Designing a minibinder against ribosomal protein bL28

The target is bL28, a protein of the large ribosomal subunit of Rhodopseudomonas palustris. Its site is a stretch of beta strand flanked by loops and a helix, which our 93-residue binder meets mainly with its first helix and first strand.

Target sequence: MSRRCELTAKGAQVGHKVSHSNIKTKRRFLPNLVNVTFLSDALGRPVRLRVSTNALKSVDHRGGLDGFLLKAKDAELSPKAVDIKRQIQKKKLTAELAALA

Starting binder: SSEVIEVLIIILVENGLNFNLIIWRGEPIPIEVELNGIVYTMYKLKPYRDKDGNEYVPFRAQLSKDRVLVILVKVKDGKVIDAEMREADADDQ

Structure prediction before any mutation:
Amino acid sequence: MSRRCELTAKGAQVGHKVSHSNIKTKRRFLPNLVNVTFLSDALGRPVRLRVSTNALKSVDHRGGLDGFLLKAKDAELSPKAVDIKRQIQKKKLTAELAALA
Amino acid sequence: SSEVIEVLIIILVENGLNFNLIIWRGEPIPIEVELNGIVYTMYKLKPYRDKDGNEYVPFRAQLSKDRVLVILVKVKDGKVIDAEMREADADDQ
């Protein structure tokens, strides 16, 4: 159903064949999109998204979904990801205000 | 790492399995795998090394009291050099 990454602003996605160095050499297929459940510390709940494998690399590099979204520019994100980013920002602001009280 | 995650995806797809990666803080800590209509949870186990510098990263799901599904990823010099999936007796693990 979803042909687009639900994290990054990308067009339609198609899987591709890959070869990993030193794995017993076969042509292997890496799909462009995979279903992932991200556990968000800020939201306190799972976030289910279909994402590109490149987006997974970016999430891994930034240490998780929350860190990825907070560092990303809105222009780099899908509309769904921007909405999630705003929810995270709202939760963090609410928690900061509560801590000051 | 992302190379291990990619190889996991490849192996699961190669074996025709439906799956869901569960990622927390950039780490896949369980994987839900569907086999014959039943969803099992596959966990990453503690990696281990041999004397030749190979690192083995096991993932295991309990299928029944007696049976497990294992993916074993072999890493050398930071690169995946082998990966396989097999069903095994739980006592052998």

All structures and binding outcomes here come from computation, and none is measured. Each design makes substitutions in the template, meaning the best binder so far, and is compared with it.

Problem. Binder Ile10, in the first helix, rests against target Arg28 and Leu30. If we make I10Y, do we lose affinity?

Solution. Yes, predicted affinity falls. Tyrosine only grazes target Arg27 and Leu30, so the large ring probably fits here less well than a compact aliphatic chain.

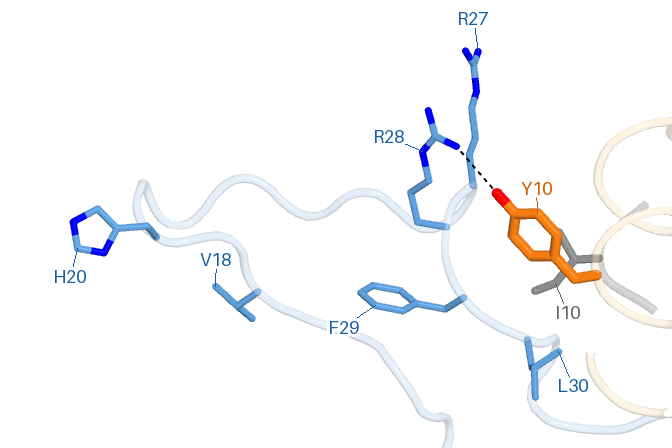
I10Y near target Arg28 and Leu30, with the old side chain gray, the new one orange and the target blue. These views use one predicted model apiece and draw its polar contacts as dashes; the text goes by what most predictions agree on, which may be fewer bonds.

Problem. Besides Ile10, the binder uses two first-strand residues: Leu21 touches target Val36 and pairs backbones with Thr37, while Trp24 lies against target Leu39 and hydrogen bonds to Asp41. Do I10E, L21I and W24R together improve complementarity?

Solution. No, predicted binding worsens greatly, and no reliable pose emerges. Putting charges in place of two packing side chains may be costly, but we cannot single out one substitution.

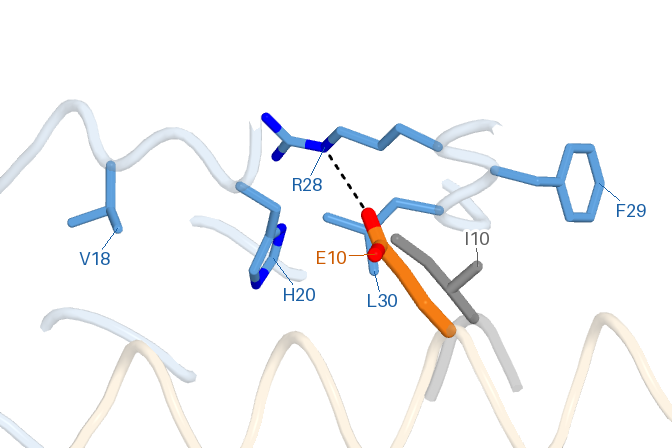
I10E beside target Arg28 and Leu30.

Problem. Binder Ile23 touches target Val36 and Phe38 and makes backbone hydrogen bonds with Thr37 and Leu39. Trp24 meets target Leu39 and Asp41, while Pro28, in the binder's second strand, has no lasting contact. Does the I23K, W24Y, P28V variant hold the target as well as before?

Solution. Yes, and it is predicted to hold better, so it becomes the template. Lys23 keeps the isoleucine's contacts, reaches target Leu56 and forms a salt bridge with Asp60. Tyr24 does what tryptophan did, and Val28 makes no steady contact. Binder Phe19, Asn20 and Ile22 also gain contacts along the target strand. Lysine's greasy stem and charged tip seem well suited here, though this design alone cannot assign the credit.

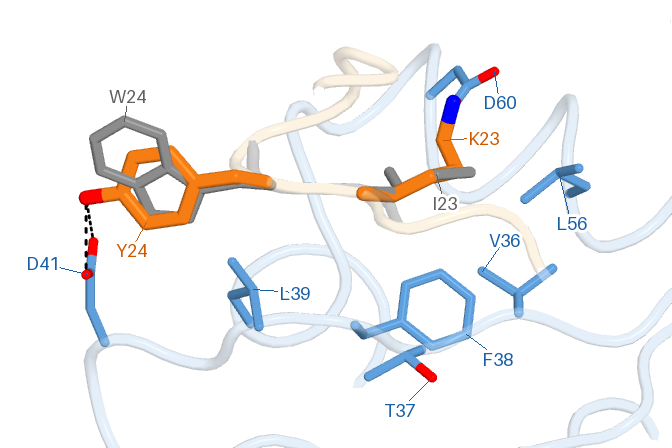
I23K and W24Y with target Val36, Phe38, Leu39, Asp41, Leu56 and Asp60.

Problem. Binder Phe19 now touches target Val34, and Leu21 touches Val36 while pairing with the backbone of target Asn35 and Thr37. In the loop after the strand, binder Arg25 forms a salt bridge with target Asp41. Does the F19T, L21W, R25F variant bind more tightly or more loosely?

Solution. Far more loosely, the prediction says, with no trustworthy pose. Lost packing, crowding by tryptophan and the missing charge could each contribute.

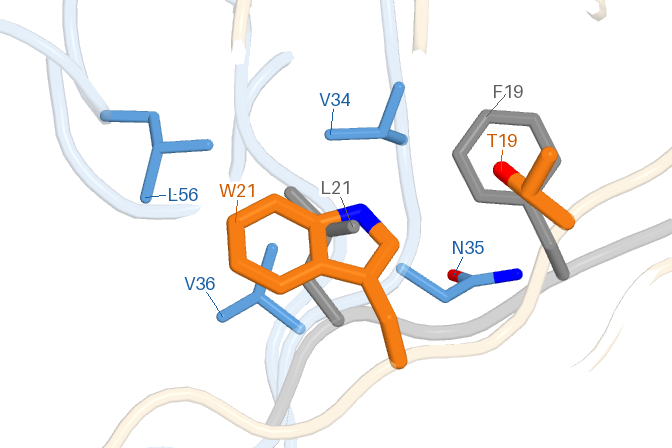
F19T and L21W near target Val34, Asn35, Val36 and Leu56.

Problem. Binder Lys23 lies along target Val36, Phe38 and Leu56 and ends at Asp60. Would the binder bind better or worse after K23H?

Solution. Worse, by prediction. Histidine keeps the backbone pairing and touches target Phe38 and Leu56, but loses Val36 and offers Asp60 a hydrogen bond in place of a salt bridge. A shorter, mostly neutral side chain seems a poorer partner for the carboxylate.

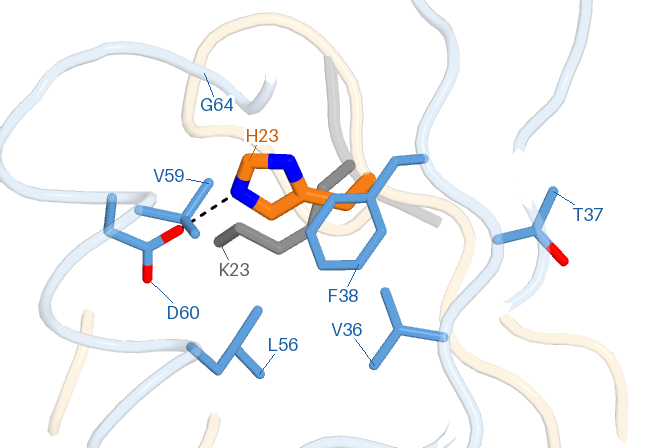
K23H among target Val36, Phe38, Leu56 and Asp60.

Problem. Binder Glu14, in the first helix, forms a salt bridge with target Arg28. Leu21 touches target Val36, and Ile81, in a late binder strand, touches target Asn22. Consider E14M, L21I and I81W together. Do they raise, lower or preserve binding?

Solution. They lower predicted binding, and the pose shifts. Met14 trades the salt bridge for contact with target Phe29, Ile21 keeps its backbone pairing but leaves Val36, and Trp81 finds no stable partner. The binder helix gains contacts with target Lys26 and Arg27 and leaves His20. Any of the three could be responsible.

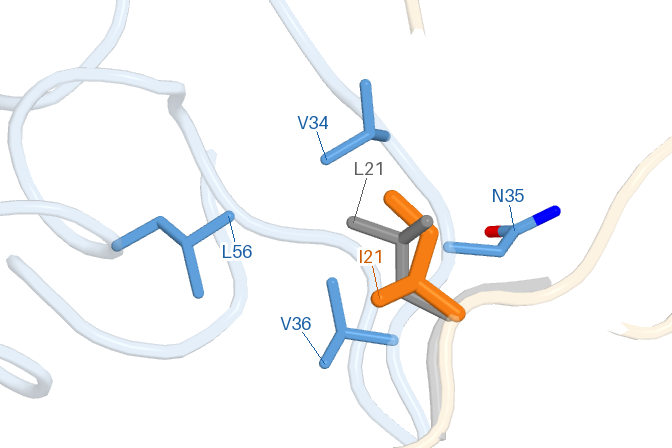
L21I near target Val34, Asn35, Val36 and Leu56.

Problem. Binder Val7 touches target His20 from the helix, Glu14 pairs with target Arg28, and Ile22 rests on target Thr37 and Leu39 from the strand. If we make V7L, E14D and I22L, do we lose affinity?

Solution. Yes, predicted affinity falls sharply, and the binder cannot be placed with confidence. Each substitution keeps its chemical class, so reach and branching may matter, though we cannot tell where.

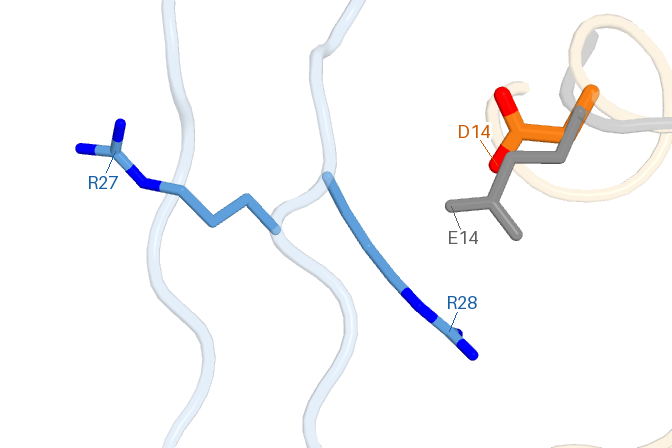
E14D, overlaid on the template's pose, with target Arg27 and Arg28.

Problem. Binder Ile22, against target Thr37 and Leu39, sits between two residues that pair with the target's backbone. Does I22P improve complementarity?

Solution. No, modelled binding is much worse, with no dependable pose. Proline lacks an amide hydrogen and restricts the backbone, so it probably distorts the pairing strand.

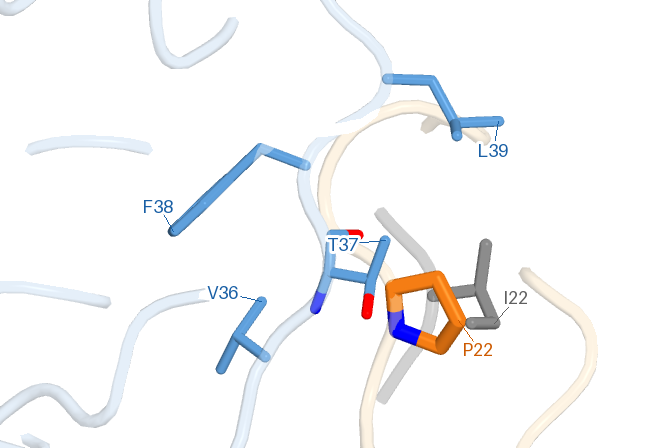
I22P, overlaid on the template's pose, with target Val36, Thr37, Phe38 and Leu39.

Problem. Binder Glu3, at the start of the helix, touches and hydrogen bonds to target His20. Does the E3Q variant still hold on as well?

Solution. Yes, about as well in the prediction, and the template stays. Glutamine keeps the touch without the hydrogen bond, suggesting that this bond is worth little.

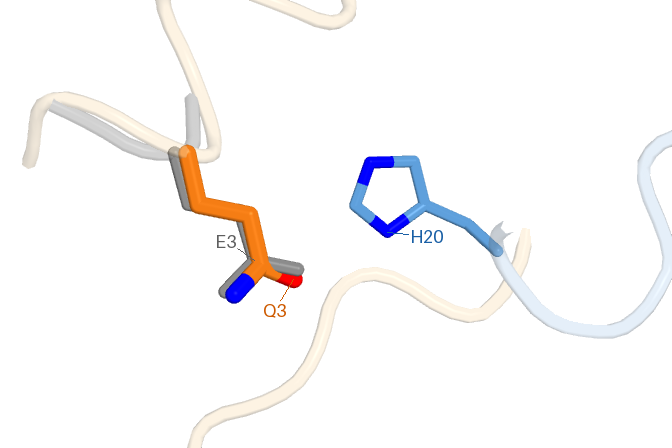
E3Q beside target His20.

Problem. Binder Glu32, in the second strand, just brushes target Arg48. Does E32D bind more tightly or more loosely?

Solution. Neither; predicted binding is similar, and we keep the template. Aspartate has no steady contact, so this position seems peripheral. Hydrogen bonds from binder Glu3 to target His20 and from binder Asn20 to the target backbone also disappear, without evident cost.

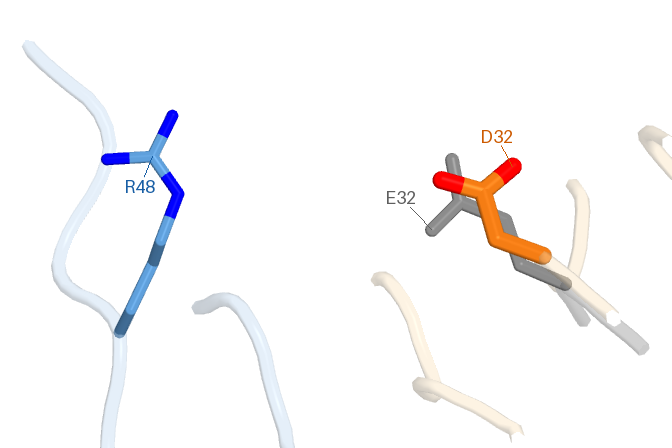
E32D near target Arg48.

Problem. Return to binder Lys23, with its nonpolar contacts and its salt bridge to target Asp60. Would binding be better or worse after K23I, which restores the starting residue?

Solution. Worse, the model indicates. Isoleucine retains the backbone pairing and touches target Val36, Phe38 and Leu56, but cannot form the salt bridge. Binder Glu3 and Ile22 also lose contacts. This isolates the lysine's contribution and, together with the histidine result, points to the value of its charge.

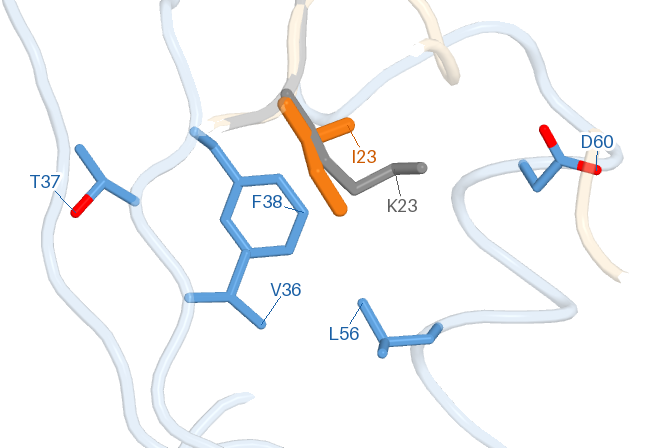
K23I with target Val36, Phe38, Leu56 and Asp60.

Problem. Binder Arg25 reaches from its loop to form a salt bridge with target Asp41. Consider R25Y. Does it raise, lower or preserve binding?

Solution. It lowers predicted binding. Tyrosine hydrogen bonds to target Asp41 and touches Gly63, which apparently does not make up for the lost charge pair.

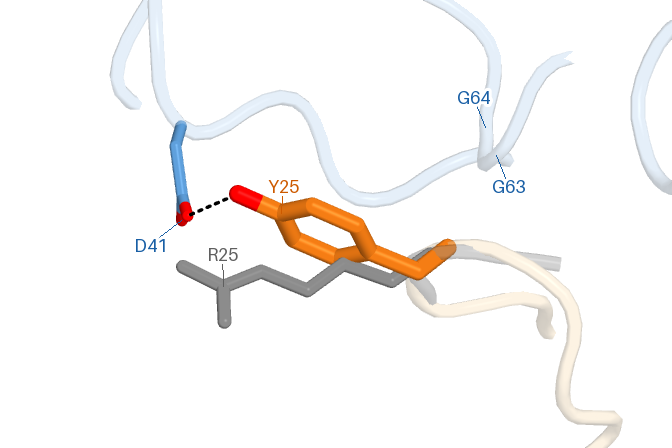
R25Y near target Asp41, Gly63 and Gly64.

Problem. Binder Asn20, in the first strand, touches target Asn35 and hydrogen bonds to Thr37 and to the backbone of Val36 and Thr37. If we make N20A, do we lose affinity?

Solution. Yes, the predicted loss is large, and no credible pose remains. A methyl group cannot make the amide's hydrogen bonds, which probably help hold the two strands in register.

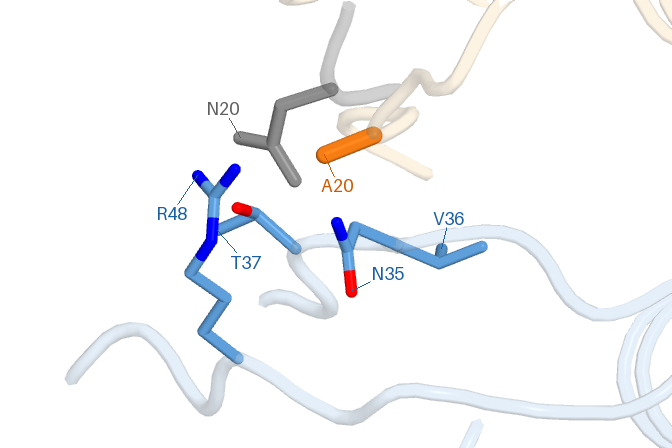
N20A beside target Asn35, Val36, Thr37 and Arg48.

Problem. Binder Ile11, in the helix, makes only glancing contact with target Arg28. Does I11Q improve complementarity?

Solution. No, computed binding worsens greatly. Glutamine has no steady contact, and the pose shifts, taking binder Glu3 and Val7 off target His20 and bringing Ile10 against target Arg27. So faint a starting contact hardly explains the loss; perhaps isoleucine helps seat the helix within the binder.

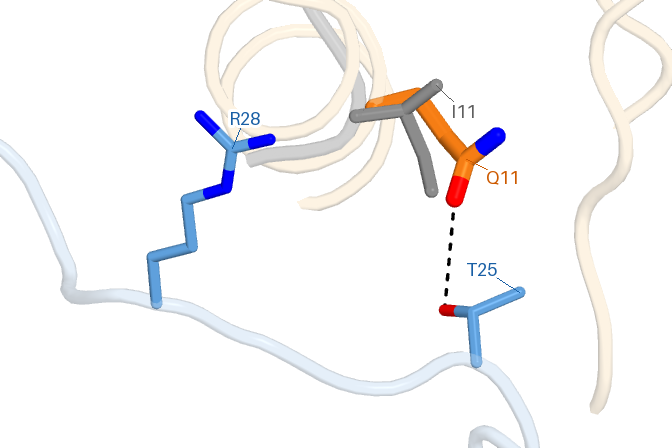
I11Q near target Thr25 and Arg28.

Problem. Look again at the salt bridge between binder Arg25 and target Asp41. Does the R25L variant hold the target as well as before?

Solution. No, it is expected to hold less well. Leucine only skims target Asp41, Gly63 and Gly64, and binder contacts with target His20 and Asn22 thin out. Both uncharged replacements fare worse, suggesting that the positive charge matters.

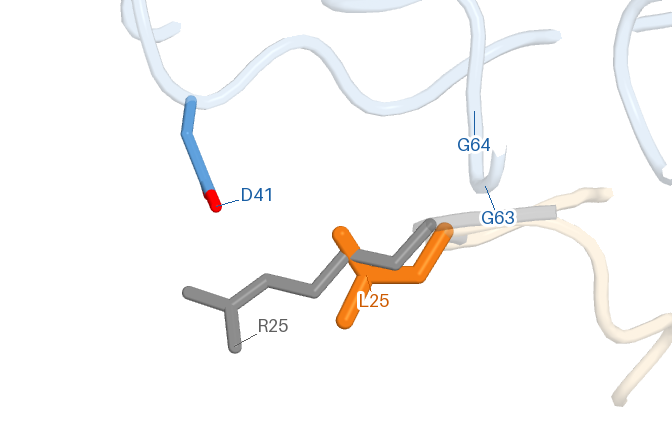
R25L near target Asp41, Gly63 and Gly64.

Problem. Binder Val13, in the helix, sits against target Pro31. Does V13A bind more tightly or more loosely?

Solution. More tightly, as modelled, and this becomes the template. Alanine still touches target Pro31, while binder Glu3 and Val7 let go of target His20. The contacts do not explain the gain, but alanine favors helices more than valine does and may sit more easily against the proline.

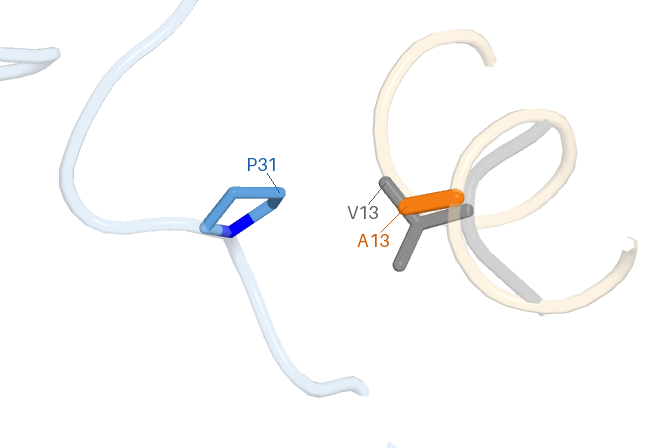
V13A against target Pro31.

Problem. Binder Pro30, in the second strand, has no lasting contact with the target. Would the binder bind better or worse after P30A?

Solution. Better, in the prediction, and we carry it forward as the template. Alanine makes no steady contact either, but binder Val7 gains target Ile23 and binder Leu21 gains target Val34, while binder Ile22 loses Thr37. The effect is presumably indirect, perhaps a relaxation of the binder's sheet.

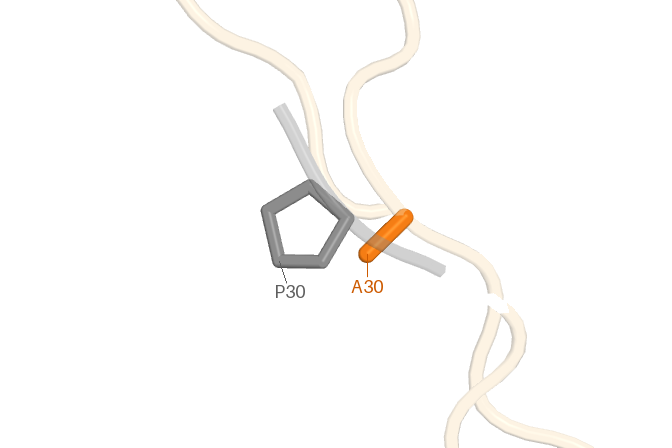
P30A, with no target residue close enough to be drawn.

Problem. Binder Ile81 now only grazes target Asn22. Consider I81V. Does it raise, lower or preserve binding?

Solution. It roughly preserves predicted binding, and the template stays. Valine brushes target Ser21 instead, and binder Val7 moves from target Ile23 to His20. This edge of the interface seems loosely held.

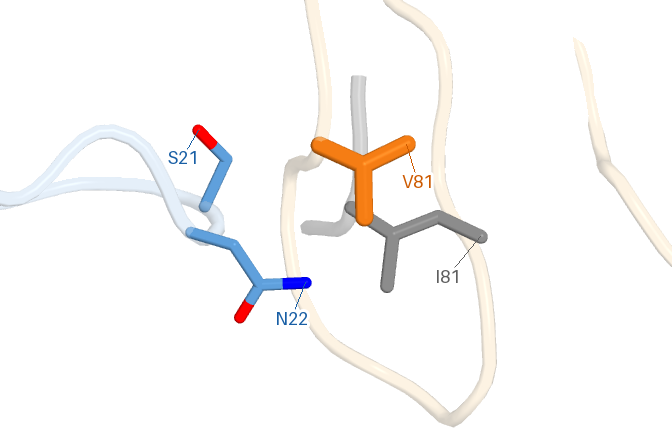
I81V near target Ser21 and Asn22.

The best design carries V13A, I23K, W24Y, P28V and P30A. It is predicted to bind far better than the starting binder, with a confidently modelled interface.

Final binder: SSEVIEVLIIILAENGLNFNLIKYRGEVIAIEVELNGIVYTMYKLKPYRDKDGNEYVPFRAQLSKDRVLVILVKVKDGKVIDAEMREADADDQ

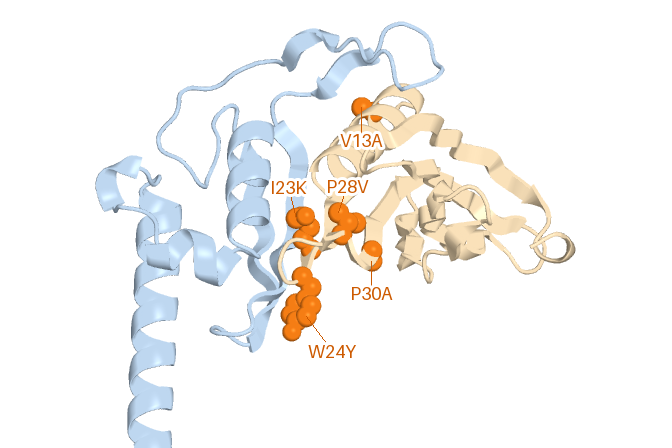
The final complex, with the target pale blue, the binder pale orange and side chains that differ from the start as orange spheres.

What does this target want? The predictions favor an unbroken binder strand paired with the backbone of target Asn35, Thr37 and Leu39, with asparagine's hydrogen-bonding amide at binder position 20 and no proline at 22. They favor lysine at 23, lying over nonpolar target residues to reach Asp60, and arginine at 25 for target Asp41. Binder Phe19, Leu21, Ile22 and Tyr24 supply packing along the strand, though their individual side-chain needs are less certain.

On the binder helix, the predictions favor isoleucine at 10 against target Arg28 and Leu30, isoleucine at 11, and a small alanine at 13 against target Pro31. Binder Glu6 and Glu14 remain paired with target Lys57 and Arg28, but neither is tested alone. Away from the interface, alanine is preferred to proline at 30, while positions 3, 32 and 81 tolerate conservative changes. The substitutions to avoid are those that put a bulky ring at 10, make 11 polar, strip the amide from 20 or remove the positive charge at 23 or 25.